The target is barrier-to-autointegration factor-like protein from Heterocephalus glaber: MVTLGGPGGTKDMEPMSPGLRAFLSEPMGEKDVCWVDGVSRELAVNLVAKGFSKAYILLGQFLLMHKDEDEFQKWLIDCCGATECEARRSTTCLKEWCTCFL

The starting nanobody, numbered sequentially along its chain, is: QVQLQESGGGLVQAGGSLRLSCAASGRTSSIAAIAWFRQTPGKEREFVAAIVFSTDVTLYADSVKGRLTISRGNAKNTVSLQMNVLKPDDTAVYYCAANVRDGGGLRKYWGQGTQVTVSS

Modelled complex:
Amino acid sequence: MVTLGGPGGTKDMEPMSPGLRAFLSEPMGEKDVCWVDGVSRELAVNLVAKGFSKAYILLGQFLLMHKDEDEFQKWLIDCCGATECEARRSTTCLKEWCTCFL
Amino acid sequence: QVQLQESGGGLVQAGGSLRLSCAASGRTSSIAAIAWFRQTPGKEREFVAAIVFSTDVTLYADSVKGRLTISRGNAKNTVSLQMNVLKPDDTAVYYCAANVRDGGGLRKYWGQGTQVTVSS
Repeated sequence: MVTLGGPGGTKDMEPMSPGLRAFLSEPMGEKDVCWVDGVSRELAVNLVAKGFSKAYILLGQFLLMHKDEDEFQKWLIDCCGATECEARRSTTCLKEWCTCFL
Repeated sequence: QVQLQESGGGLVQAGGSLRLSCAASGRTSSIAAIAWFRQTPGKEREFVAAIVFSTDVTLYADSVKGRLTISRGNAKNTVSLQMNVLKPDDTAVYYCAANVRDGGGLRKYWGQGTQVTVSS
């Protein structure tokens, strides 16, 4: 179950952000949505207000959208008030989690 | 369609306390959350704290955790920010903002701000 970001394996990939590495290093469990890399406190307020208080709930939305990165990013921006940067990073975070664990 | 009015700012010595208030008026039934932001001259606005109305869940910036407390106020559609153990670094204009449900998304409305000055 070692992640793709292992020391010797990262030279063929873009550098993994510290937040992404942290998210992938532990079970998702009952972690709050702000643990998803790219979800700022401001975006987290909006997500919680829409019922997305836990990381696994936001993952559920991504999965319901068939892991469509463009549609998920658009939904985050249009409906949750995410910036483009937040949308891209959080989508990448959930995508990488899915690659590692699904 | 939502107007916000901040109050409670002022001058306080380091280590002191202030209580800010944000009163919402207009079409307030659709407010999902109220948040506080702050801004110093020459810097971008910074998130401080928020409360989600449906659940009373609160969120805080790391820089203020343990010192500031956001809560629903006594008056309807009022939110308070209790500020304790204030530091000179807390000097800023404090803005409240409301995230209001609008269709399937959220629209943000801003107050005019209240100055907080913490002297050493």

Every structure here is a prediction, and all statements about binding are inferred from those models, with nothing measured.

What does the nanobody's L59T substitution do, given that L59 in CDR2 rests against the target's A44 and V45? The variant ranks far worse than the reference (the best design so far, here the starting one), and no reliable complex is predicted. Threonine is shorter and more polar than leucine, so it probably covers this nonpolar patch poorly.

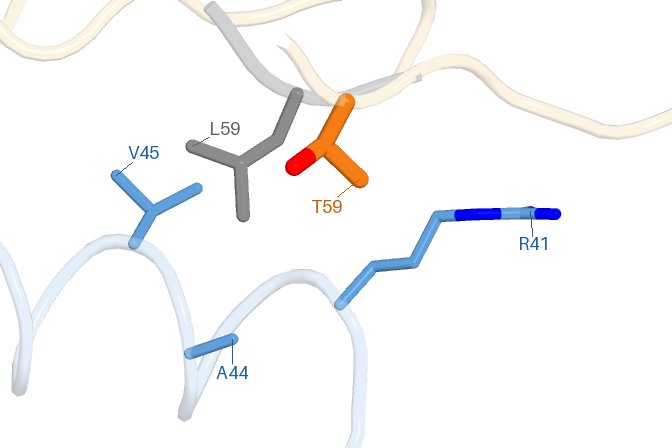
L59T beside target R41, A44 and V45, with the old side chain in gray, the new one in orange and target residues in blue. Each close-up shows one of several predicted models, with close polar atoms joined by dashes; a bond that most other predictions lack is treated as absent in the text.

How does V52I fare, at a CDR2 valine that packs against target V48 and A49? It ranks far worse, with no dependable binding position. Isoleucine keeps the hydrophobic character and adds just one carbon, which suggests there is little spare room here.

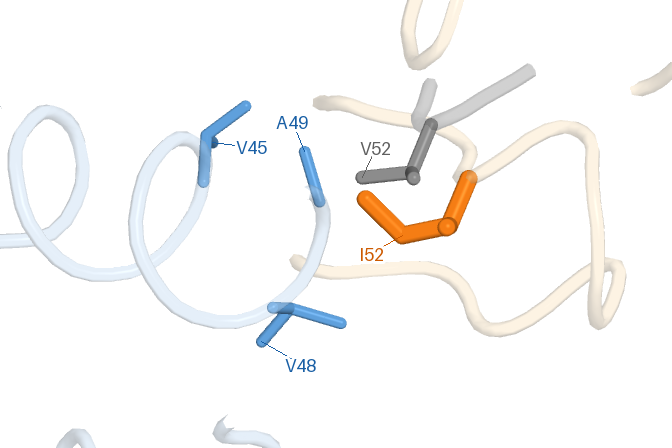
V52I with target V45, V48 and A49.

K108 in CDR3 forms a salt bridge with target E42, so what follows from K108L? The ranking is far worse, and the model cannot place the nanobody with confidence. Leucine has no charge to offer the glutamate, making the loss of that pairing the likely cause.

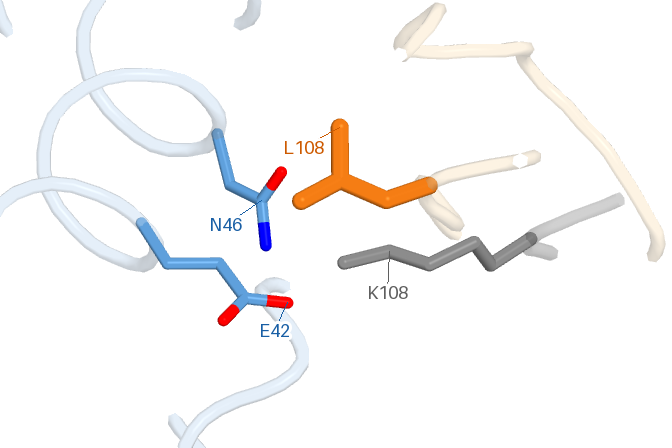
K108L with target E42 and N46.

What about A32E, G104D and L106Y together? In the reference, A32 in CDR1 grazes target A49, while in CDR3 the G104 backbone hydrogen-bonds to target K50 and L106 lies against target N46. This variant ranks better and becomes the reference, with all three substitutions carried forward. E32 now packs against A49, D104 keeps the backbone bond, and Y106 touches target G81 as well as N46. Broader contact may help, as may a negative charge near K50, but no single substitution can be credited.

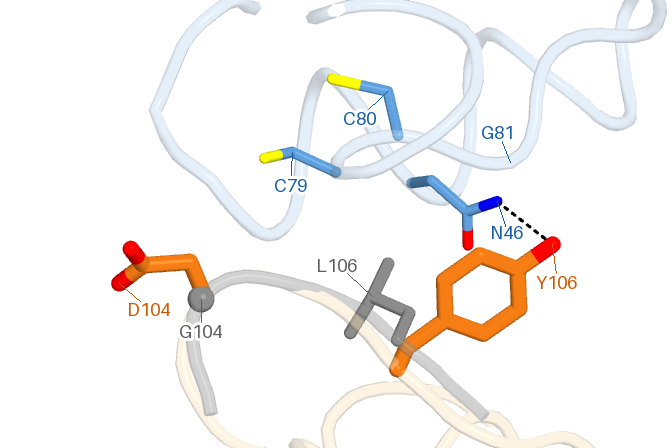
L106Y and G104D with target N46, C79, C80 and G81.

What happens with G105Y, where the CDR3 glycine only brushes target K50, D78 and C79? The variant ranks worse. The tyrosine packs against D78, but the nanobody loses both the D104 backbone bond to K50 and the K108 salt bridge to E42. The bulky ring probably shifts the loop, gaining one contact at the expense of more useful ones.

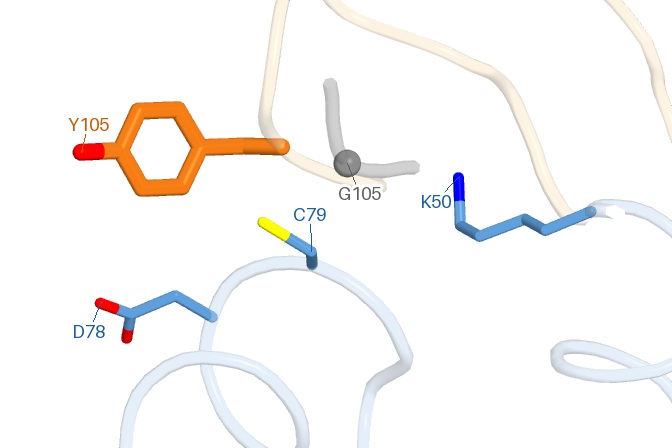
G105Y with target K50, D78 and C79.

Where do E32N, V52T and Y106S leave the design? The old residues all pack against the target: E32 on A49, V52 on V48 and A49, and Y106 on N46 and G81. The combination ranks far worse and yields no trustworthy complex. Losing the ring at 106 and putting a hydroxyl into the nonpolar contact at 52 could each hurt, though the effects cannot be separated.

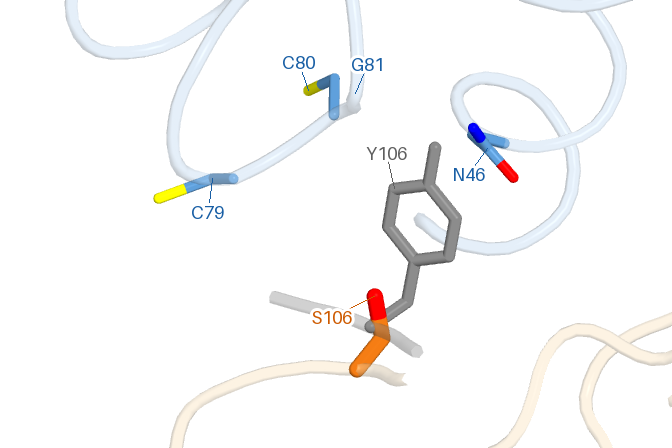
Y106S with target N46, C79, C80 and G81, the variant overlaid on the reference pose.

And V57F with D104E and K108E? Beforehand, V57 in CDR2 touches target V48, the D104 backbone bonds to K50, and K108 pairs with E42. This set ranks far worse, leaving the binding position uncertain. A glutamate at 108 would be expected to repel E42, in keeping with the K108L result, but the larger side chains at 57 and 104 may also contribute.

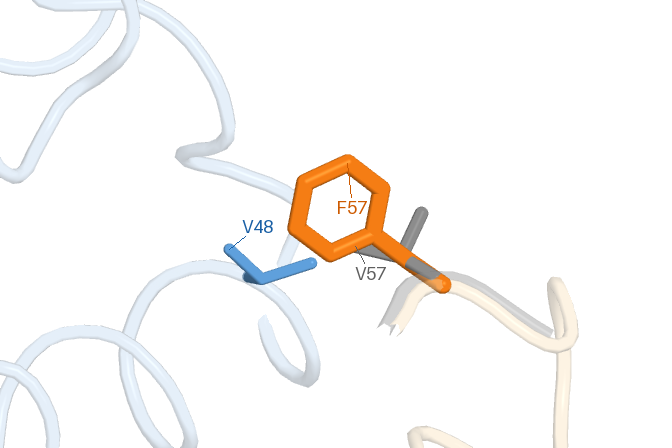
V57F with target V48, the variant overlaid on the reference pose.

How does L59I compare, at the leucine that covers target A44 and V45? It ranks better and is kept as the new reference. I59 retains both contacts and adds packing against target R41. Isoleucine is as large and hydrophobic as leucine but branches nearer the backbone, a shape that seems to fit this helix more closely. Threonine branches in the same place, so branching alone is evidently not enough.

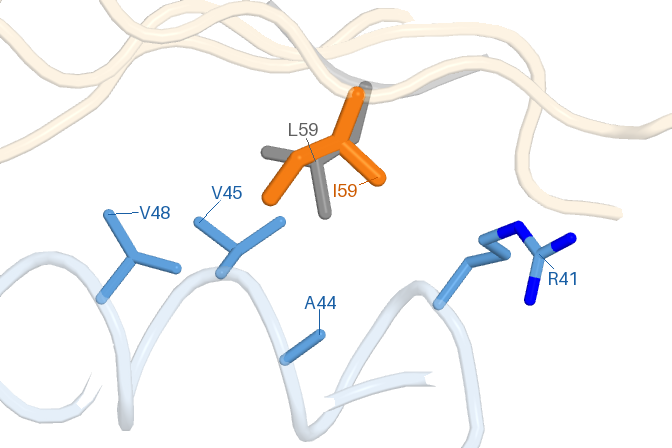
L59I with target R41, A44, V45 and V48.

What comes of A50W, at the CDR2 alanine that sits against target V45? The result is a far worse ranking and no credible pose. The nanobody's F47 and I59 already close in around V45, so there is probably no space for tryptophan's double ring.

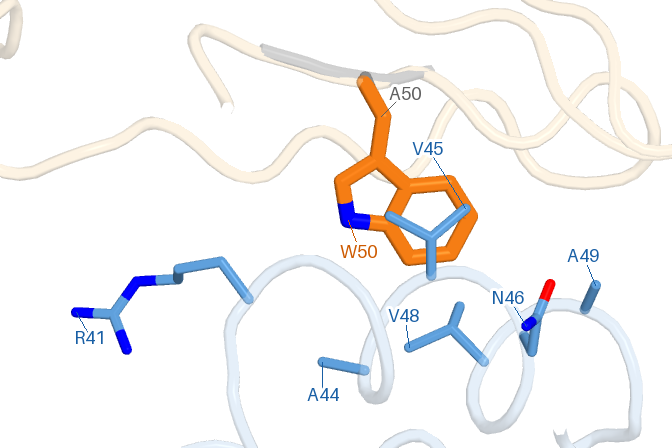
A50W with target R41, A44, V45, N46, V48 and A49, the variant overlaid on the reference pose.

I59 now spans target R41, A44 and V45, so how does I59N do? It ranks far worse, and the prediction settles on no clear complex. Asparagine is close to leucine in shape but ends in a polar amide. Together with L59T, this points to a need for a substantial hydrophobic side chain.

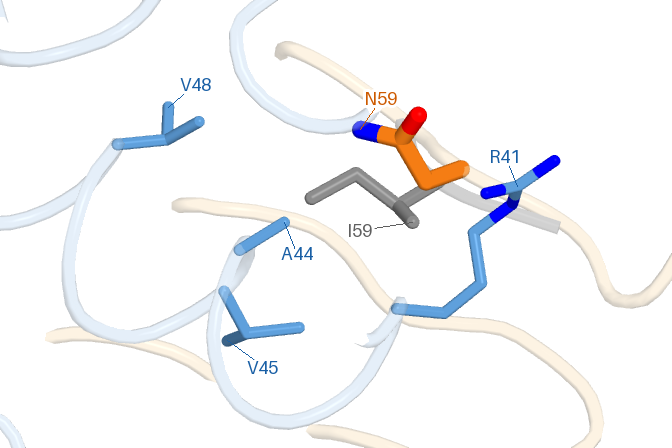
I59N with target R41, A44, V45 and V48, the variant overlaid on the reference pose.

What is the effect of T55I, at a CDR2 threonine that only just reaches target V48? The variant ranks far worse, although I55 now packs against V48. The contacts do not explain the drop, and a new hydrophobic contact is clearly no guarantee of a better ranking.

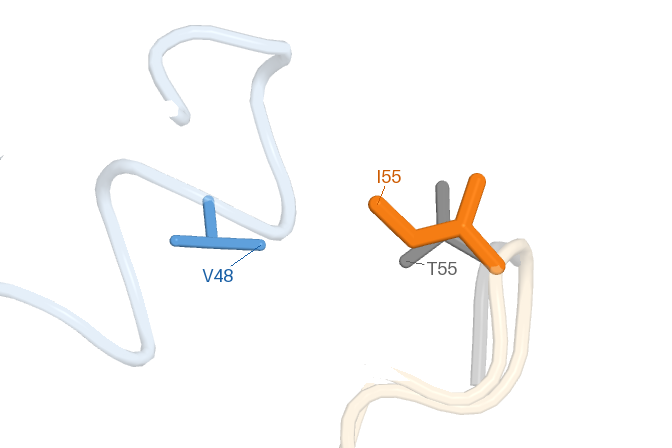
T55I with target V48.

What does Y106F change, given that the tyrosine lies against target N46 and G81? This variant ranks better and takes over as the reference. F106 keeps N46 and trades G81 for A49 and K50, while the nanobody's E32 stops packing against A49. Without the hydroxyl, the ring can perhaps settle more closely against the alanine and the hydrocarbon part of the lysine.

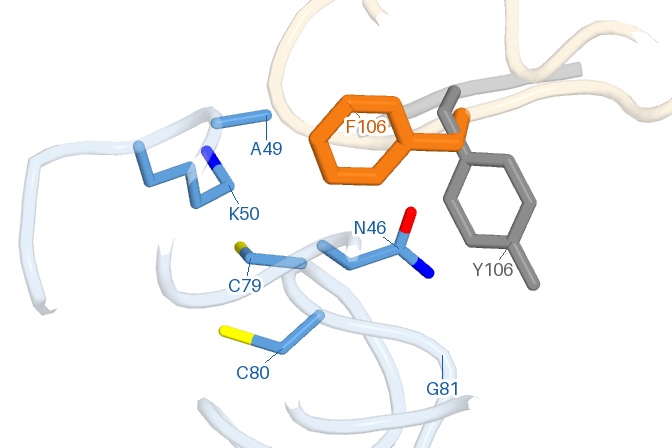
Y106F with target N46, A49, K50, C79, C80 and G81.

How do T55S, I59R and D104E fare as a group? T55 skims target V48, I59 packs against R41, A44 and V45, and the D104 backbone bonds to K50. Together they rank far worse, with no convincing placement on the target. I59R is a plausible culprit, since it puts a positive charge on a nonpolar patch beside R41, but the other two substitutions are never tested alone.

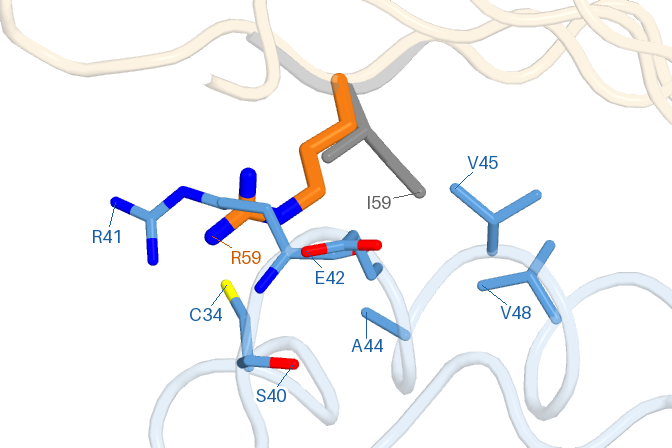
I59R with target C34, S40, R41, E42, A44, V45 and V48, the variant overlaid on the reference pose.

What about T55V, at the threonine that lightly touches target V48? The ranking is essentially unchanged, so the reference keeps T55. Valine makes the same faint contact and is nearly the same size, suggesting that the hydroxyl matters little. The trouble with isoleucine may therefore lie in its extra bulk.

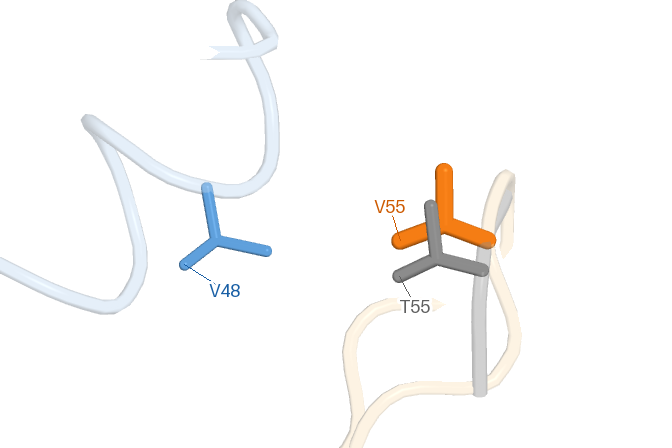
T55V with target V48.

G105 sits at the fringe of target D78 and C79, so what does G105A do? It ranks about level with the reference and is not adopted. Alanine touches the same two residues just as lightly. The loop appears to accept a methyl group here, unlike a tyrosine ring, without gaining from it.

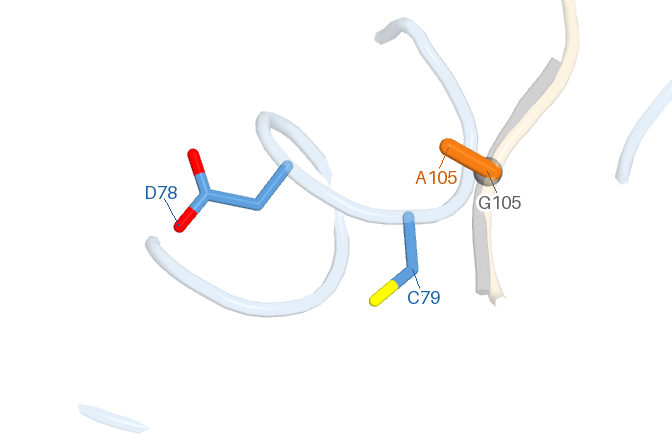
G105A with target D78 and C79.

What if G105A is combined with A50T and V52T? In the reference, G105 brushes target D78 and C79, A50 packs against V45, and V52 against V48 and A49. This variant ranks far worse and has no reliable pose. Since G105A alone makes little difference, suspicion falls on the threonines, either or both, which bring hydroxyls into a close hydrophobic contact.

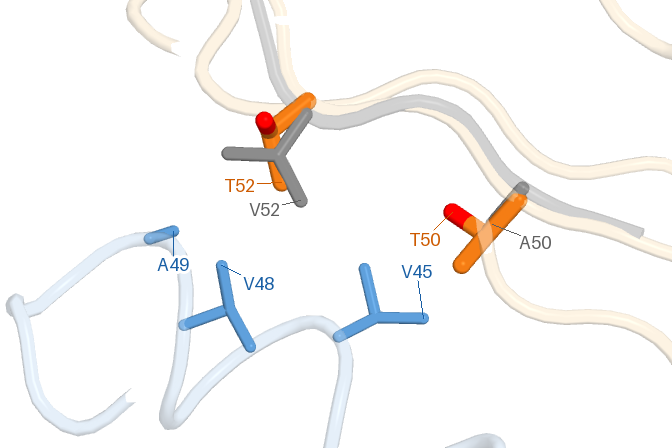
V52T and A50T with target V45, V48 and A49, the variant overlaid on the reference pose.

How does V52N affect the design, at the valine that meets target V48 and A49? It ranks far worse, again without a well-defined complex. Those nonpolar side chains offer an amide no hydrogen-bonding partner. Taken with V52I, this suggests that position 52 is sensitive to both size and polarity.

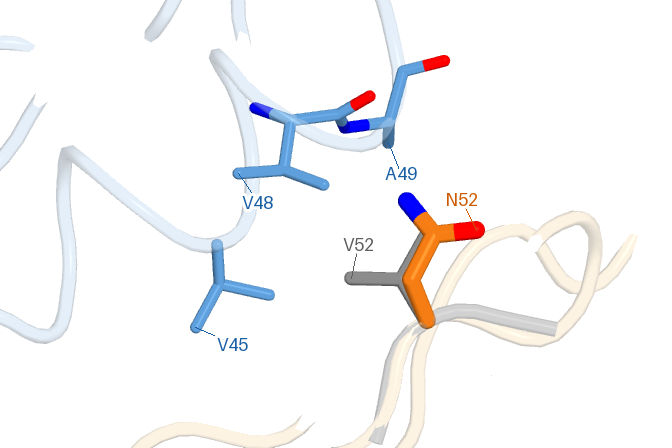
V52N with target V45, V48 and A49.

Which design is best overall? It carries A32E, L59I, G104D and L106F, ranks far better than the start, and has a confidently predicted interface. Its sequence is: QVQLQESGGGLVQAGGSLRLSCAASGRTSSIEAIAWFRQTPGKEREFVAAIVFSTDVTIYADSVKGRLTISRGNAKNTVSLQMNVLKPDDTAVYYCAANVRDGDGFRKYWGQGTQVTVSS

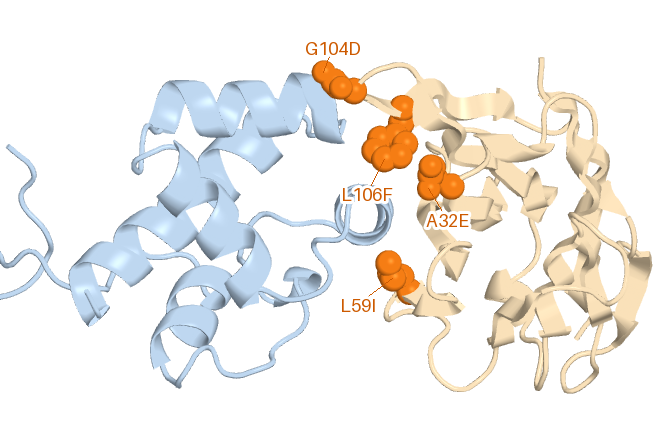
The final complex, with the target in pale blue, the nanobody in pale orange and side chains that differ from the start as orange spheres.

What, then, does this target want from a binder? The predictions favor closely fitted hydrophobic side chains along the helix from R41 to K50. On the nanobody, that means a small alanine at 50 against V45, valines at 52 and 57 against V48, isoleucine at 59 across R41, A44 and V45, and phenylalanine at 106 over N46, A49 and K50. Framework residues F37 and F47, never varied, add packing around target R41, E42 and V45.

Polar contacts flank this core, and the predictions favor keeping a positive charge at 108 to pair with target E42. The final model also has the nanobody's D62 and Y60 backbone engaging R41, N99 hydrogen-bonding to N46, and the D104 backbone bonding to K50. Its R101 lies near the like-charged K50, with untested consequences. The models argue against polar residues at 52 and 59, extra bulk at 50, 52 and 55, and a large ring at 105, even when a bigger side chain makes a new contact.